Reading the interface of a minibinder against PBS lyase

Our target is a protein annotated as a PBS lyase, from Calothrix sp. 336/3, and the sequence here may be just one domain of it.

Target sequence: MALSNESDENLSRRAIQSKEDAMEAWQKWLSWGENDKVGAALIDKIASFGLGDPEIIEFLEGRTTSGIPMIRLAASDALTRLAAQGDVLAIAASQRCQKHHRL

The site is mostly helical. The target offers nonpolar side chains, including Leu11, Ile16, Trp29, Trp32, Val38, Ala41 and Leu42, alongside the positive charges of Arg14, Lys28, Lys37 and Lys45. Facing it is an 80-residue minibinder with three helices.

Starting design: SSSISATDIFITLFLAADEAIDRIKKGIGDEDFEEIMEKFLKTAIEAIEEIDDEDETEEIKDFLKDMLDFLYNLYRKKNQ

Structure prediction before any mutation:
């Protein structure tokens, strides 16, 4: 095992590749994270696993009422993207959120 | 081979900082802090090298500066 090769590939291999890892990272962000861009990035990453996953759709809808504007926007945008891909639960969730964000 | 988004880079740096925070909170000496920061900085340099967009590079550098300040202040507080 070459450590230098692992070092070069660390970012790609360390990128979150599962729903479980994404949700774990979200919990860490809730614990100490203060950078809203990181939180929004985690929303986007979680949403990338969300097509056909009711649990993720529910999670995203819950984030549309976050006290943090960047999190609300990321969650709303994520639901819109999943709805555009045909996820029925995302369509319903997105419509509910659109009624609350008429702007 | 390295089609990593700015989103993934922010998350990767965050997780590297989380690991550093955990090690600092466990009570470390000066030599351990240097090792922790070296590992975090190696990850940060790799992240900056992956980015083509000037605006995204600047955002990552700002985030990195904030994280370095945070880690250093955490270490100082722990060792007072």
């Amino acid at each position: 095992m070459a450590l230098s090769n692992e070092s070069d590939e660390n970012l790609s291999r360390r990128a979150i590749q599962s729903k479980e890892d994404a949700m774990e990272a979200w919990q860490k962000w809730l614990s100490w994270g203060e950078n809203d861009k990181v939180g929004a990035a985690l929303i986007d990453k979680i949403a990338s696993f969300g097509l056909g996953d009711p649990e993720i759709i529910e999670f995203l809808e819950g984030r549309t009422t976050s006290g943090i504007p960047m999190i609300r926007l990321a969650a709303s945008d994520a639901l819109t993207r999943l709805a555009a891909q045909g996820d029925v639960l995302a369509i319903a969730a997105s419509q509910r959120c659109q009624k609350h964000h008429r702007l | 081979s390295s089609s990593i988004s700015a989103t993934d880079i922010f998350i990767t740096l965050f997780l590297a900082a989380d690991e550093a925070i955990d090690r600092i909170k466990k009570g470390i000496g000066d030599e351990d802090f240097e090792e922790i920061m070296e590992k975090f900085l190696k990850t940060a340099i790799e992240a900056i090298e992956e980015i083509d967009d000037e605006d995204e590079t600047e955002e990552i550098k700002d985030f990195l500066k904030d994280m370095l300040d945070f880690l250093y202040n955490l270490y100082r507080k722990k060792n007072q």

The structures and binding effects we will discuss are a model's predictions, plausible but never measured. Each design is built on the running best and compared with it.

We begin with I11M and E46D, and predicted binding is much weaker. The binder's Ile11, on its first helix, had nestled among the target's Ile16, Ala41, Leu42 and Lys45, while its Glu46, on the second, lay against target Leu11. Now the model cannot place the binder with confidence. Flexible methionine may fit less well than branched isoleucine, but the two swaps cannot be separated.

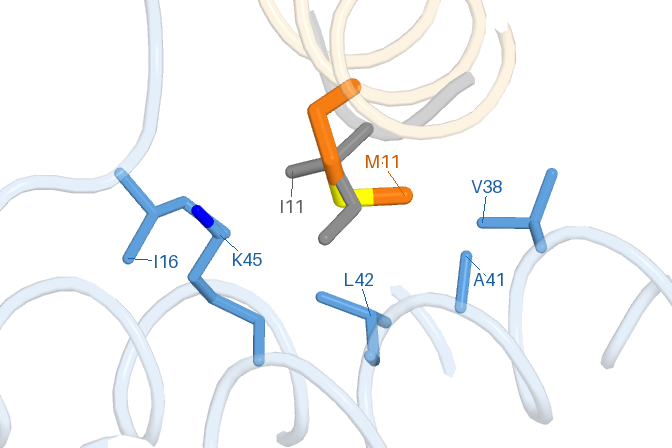
I11M near target Ile16, Val38, Ala41, Leu42 and Lys45, with the old side chain gray, the new one orange and target residues blue. Only one of the repeated predictions is pictured each time, with dashes for its possible hydrogen bonds; the discussion ignores those that don't recur across predictions.

Next come I11V and E46K, and this design is predicted to bind worse. Valine, a carbon smaller, still meets the target's Ile16, Ala41 and Leu42 but misses Lys45. The binder's Lys46 loses touch with target Leu11, and its Thr43 loses a hydrogen bond to target Arg14. An underfilled pocket is one possible cause.

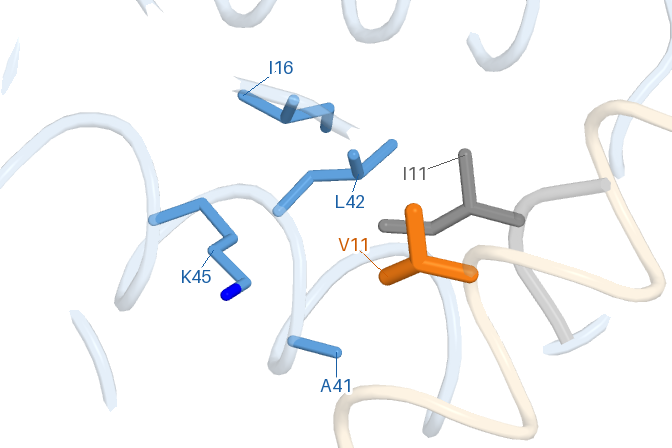
I11V beside target Ile16, Ala41, Leu42 and Lys45.

With T7N and T43E, predicted binding is stronger. On the first helix, Asn7 keeps threonine's contact with target Ala41 and adds a hydrogen bond to target Asp44. On the second, Glu43 replaces the hydrogen bond to target Arg14 with a salt bridge, a natural pairing of opposite charges. The binder's Phe10 also comes to rest against target Lys37. Either swap could be responsible, and both go forward in the new running best.

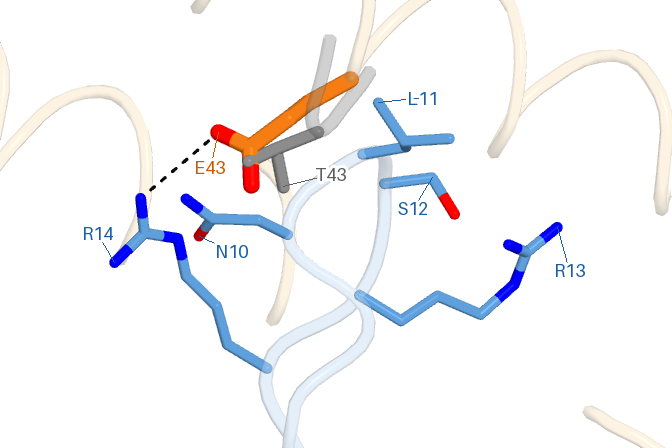
T43E with target Asn10, Leu11, Ser12, Arg13 and Arg14.

E50A leaves predicted binding essentially unchanged. Glu50, on the binder's second helix, had no lasting contact with the target, and alanine only grazes target Leu11. Little seems to be at stake here, and the swap is not kept.

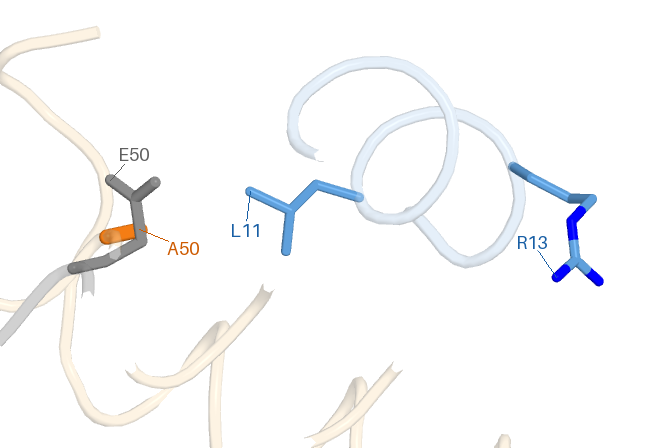
E50A near target Leu11 and Arg13.

Now take L15Q, which ranks far lower. The binder's Leu15, on the first helix, lay against the target's Arg14 and Ile16; glutamine keeps only Arg14. A polar amide is presumably a poor partner for isoleucine, and new polar contacts elsewhere do not compensate.

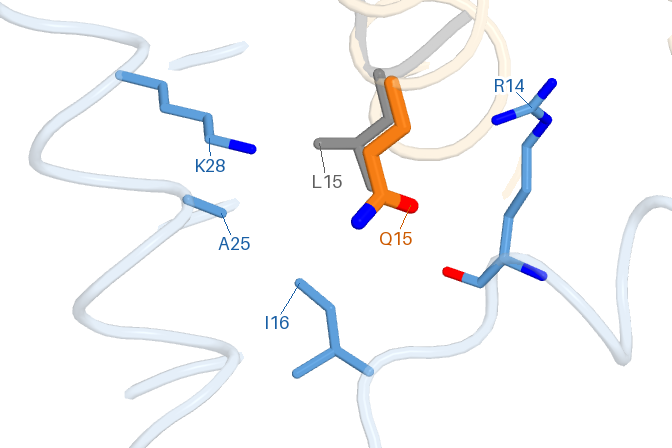
L15Q with target Arg14, Ile16, Ala25 and Lys28.

For I21N with F63D, predicted binding is sharply reduced. Asn21, on the first helix, still touches target Trp32, as isoleucine did. On the third helix, Phe63 had covered the target's Asn35 and Val38, whereas aspartate forms a salt bridge with target Lys37. The binder shifts, and its Phe10 leaves target Lys37 and Val38. Together, these swaps seem to surrender more nonpolar packing than a charge pair repays.

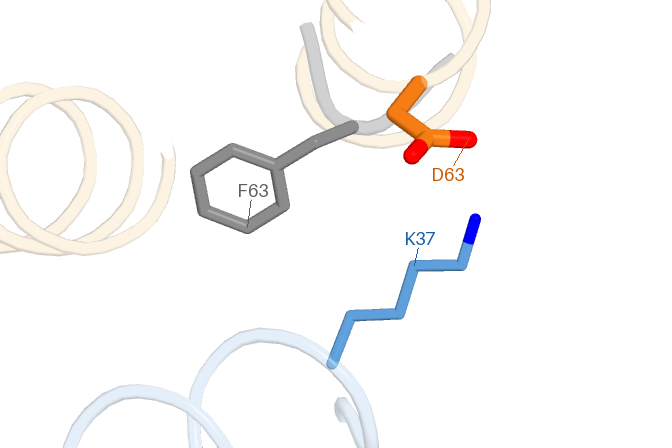
F63D near target Lys37, with the old binder laid onto the new pose.

The L15F design is predicted to bind much worse. Where leucine met the target's Arg14 and Ile16, the ring meets its Ala15, Ile16 and Ala25. Meanwhile binder Asp8 loses its salt bridge to target Lys45, and binder Ile11 parts from target Ile16. The bulkier ring probably disturbs its neighbours, so being nonpolar appears insufficient here.

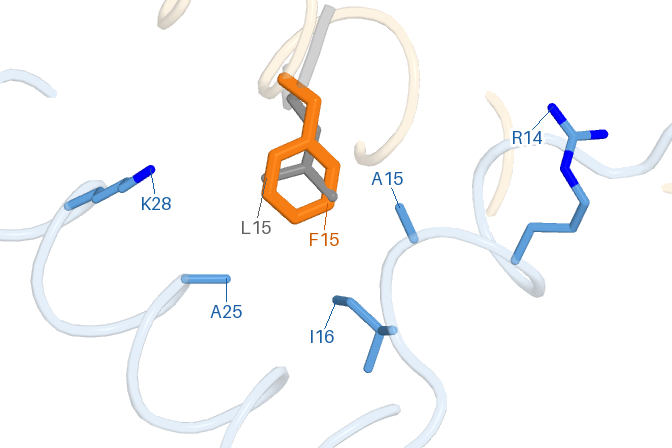
L15F among target Arg14, Ala15, Ile16, Ala25 and Lys28.

Combining E46T and E59D gives a design that ranks about level. In the running best, binder position 46 no longer holds any regular target contact, and threonine adds none. On the third helix, Asp59 makes a salt bridge with target Lys37, which glutamate only brushed. Exposure to water may limit that pair's value. Neither swap is kept.

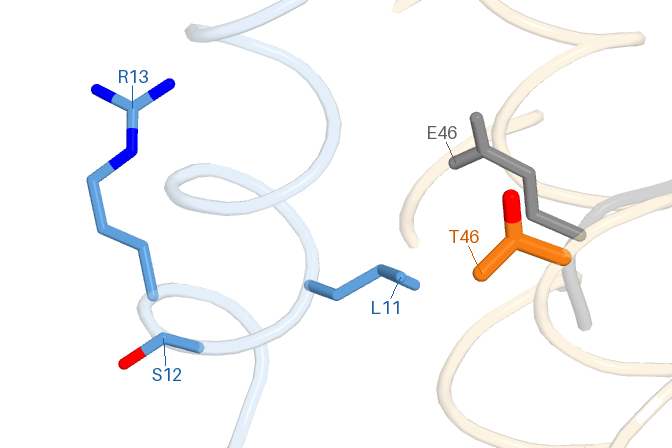
E46T near target Leu11, Ser12 and Arg13.

With D18E and K39E, predicted binding is weaker. Asp18, on the binder's first helix, made a salt bridge with target Lys28 and a hydrogen bond to target Trp32. The longer glutamate touches both but forms neither bond. Glu39, on the second helix, removes a positive charge from beside target Arg14 and gains no partner. The lost bonds are the likelier explanation.

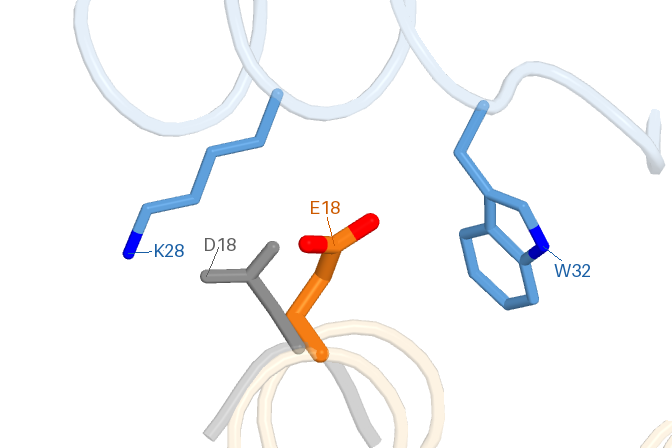
D18E beside target Lys28 and Trp32.

I11D together with E19Q ranks much lower. The binder's Ile11 had filled the spot by target Ile16 and Leu42, and its Glu19, also on the first helix, had paired with target Arg14. No reliable placement emerges for the variant. Burying a charge is usually costly, although neutralizing Glu19 could contribute too.

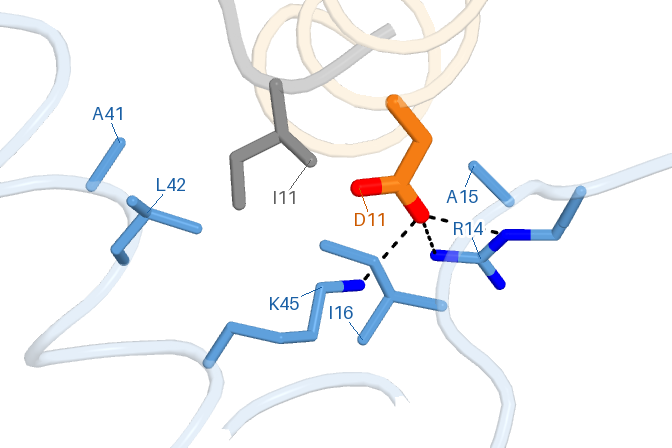
I11D with target Arg14, Ala15, Ile16, Ala41, Leu42 and Lys45.

When we pair I11N with E46L, predicted binding is greatly reduced. Again the binder's position is uncertain, so there are no new contacts to read. Its Glu46 had no regular partner to lose, which points toward position 11: asparagine, even uncharged, probably suits the target's Ile16 and Leu42 poorly.

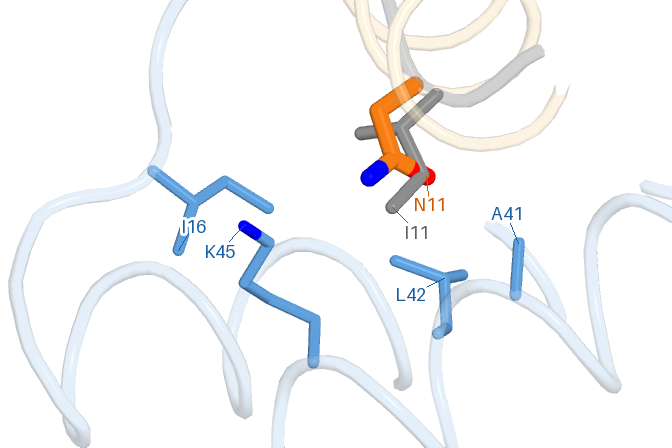
I11N by target Ile16, Ala41, Leu42 and Lys45, with the variant laid onto the earlier design's pose.

Then come D18E and E46R, and predicted binding is far weaker. The binder's Arg46 gains a hydrogen bond to the backbone of target Asp8. But Glu18 again lacks aspartate's bonds, now scarcely reaching target Lys28 and Trp32, and binder Ala17 comes off that tryptophan. Both Glu18 designs suggest that length matters, though neither tests it alone.

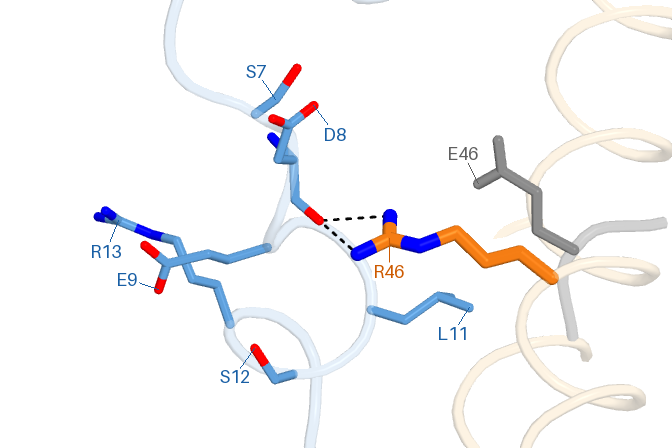
E46R near target Ser7, Asp8, Glu9, Leu11, Ser12 and Arg13.

The single swap M67L is predicted to bind better. Methionine and leucine, on the binder's third helix, both lean on target Trp32, so the contacts do not explain the gain. Perhaps the less flexible leucine settles more readily against the flat ring. This becomes the running best.

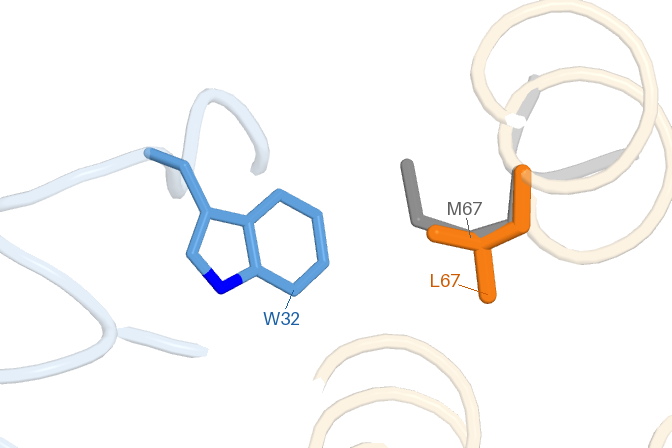
M67L beside target Trp32.

For E59D on its own, predicted binding is about the same. Once more the binder's aspartate turns a glancing contact with target Lys37 into a salt bridge, without clear benefit. We stay with Glu59.

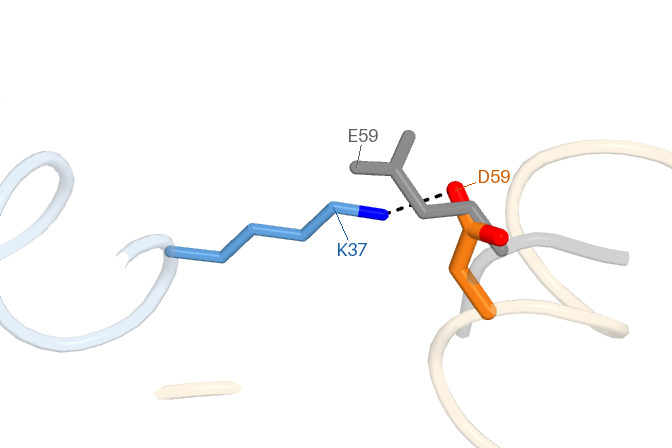
E59D beside target Lys37.

A16G ranks lower. The methyl group of Ala16, on the binder's first helix, rested against target Arg14, and glycine has nothing to put there. The binder's Thr12, Ile11 and Phe70 also lose touch with target Arg14, Lys45 and Trp32, respectively. Glycine tends to loosen helices, which may explain such scattered losses.

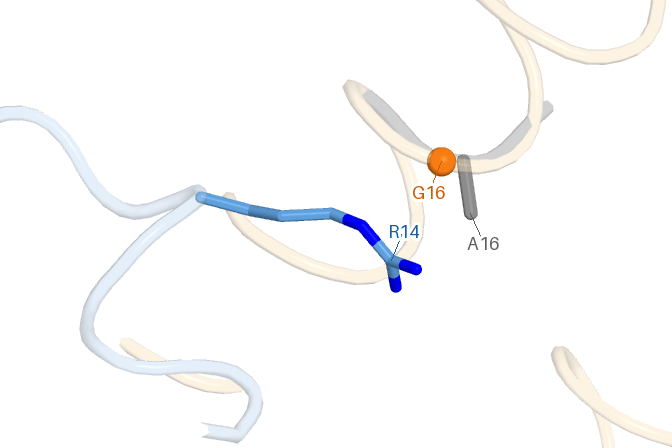
A16G beside target Arg14.

With S2N and E50Q, predicted binding is practically unchanged. Binder position 2, in the opening loop, stays clear of the target with either residue. Gln50 sits more firmly against target Leu11 than glutamate did, but this peripheral contact seems to matter little, and neither swap is retained.

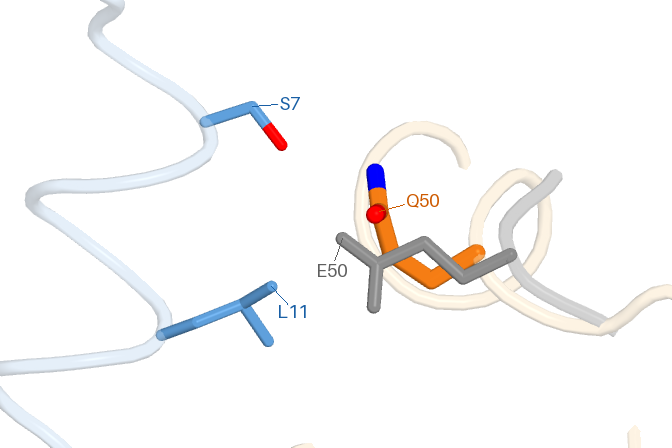
E50Q near target Ser7 and Leu11.

The design with F14Y and L15F is predicted to bind far worse. Phe14, on the binder's first helix, sat among the target's Lys28, Trp29, Trp32 and Val38; tyrosine loses Lys28. Phe15 presses on target Ala25 and Lys28, where leucine lightly touched these along with Arg14 and Ile16. The binder shifts, its Phe10 leaving target Val38 and its Ala17 leaving target Trp32. Since L15F alone ranked far lower earlier, we cannot pin this on tyrosine's hydroxyl.

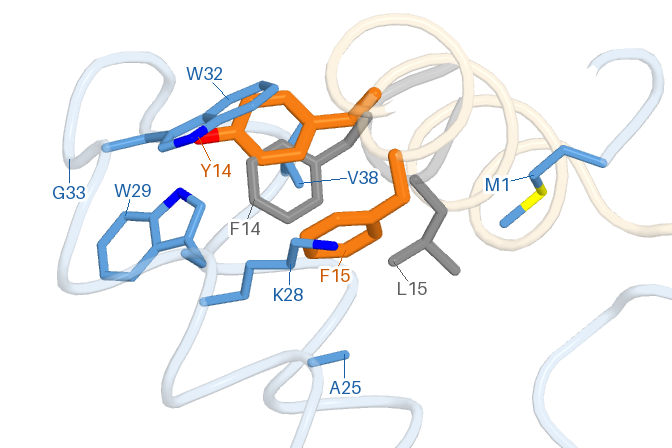
F14Y and L15F with target Met1, Ala25, Lys28, Trp29, Trp32, Gly33 and Val38.

The overall best therefore carries T7N, T43E and M67L. Its predicted binding is much stronger than the starting design's, and its interface is modelled with confidence, although the hydrogen bond from binder Asn7 to target Asp44 no longer appears.

Final design: SSSISANDIFITLFLAADEAIDRIKKGIGDEDFEEIMEKFLKEAIEAIEEIDDEDETEEIKDFLKDLLDFLYNLYRKKNQ

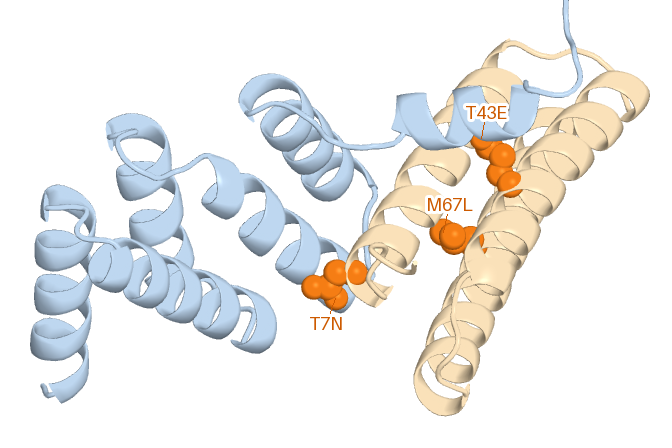
The whole final complex, with the target pale blue, the binder pale orange and the side chains that differ from the start as orange spheres.

So what does this target want? The predictions favor a first helix with closely fitted nonpolar side chains: isoleucine at binder position 11 against target Ile16, Ala41 and Leu42, phenylalanine at 14 among target Trp29, Trp32 and Val38, leucine at 15 and alanine at 16. They favor leucine over methionine at binder position 67, joining Ala17, Ile21 and Phe70 around target Trp32, while the binder's Phe10 and Phe63 cover target Val38.

Around that core, the favored design sets acids against the target's positive charges: binder Asp8 with Lys45, the short Asp18 with Lys28, and Glu19 and Glu43 with Arg14. The swaps tried at binder positions 2, 50 and 59 make little predicted difference. The predictions argue against glutamine or phenylalanine at 15 and glycine at 16. On the less direct evidence of paired swaps, they also argue against replacing the binder's Ile11, lengthening its Asp18, or making its Ile21 and Phe63 polar together.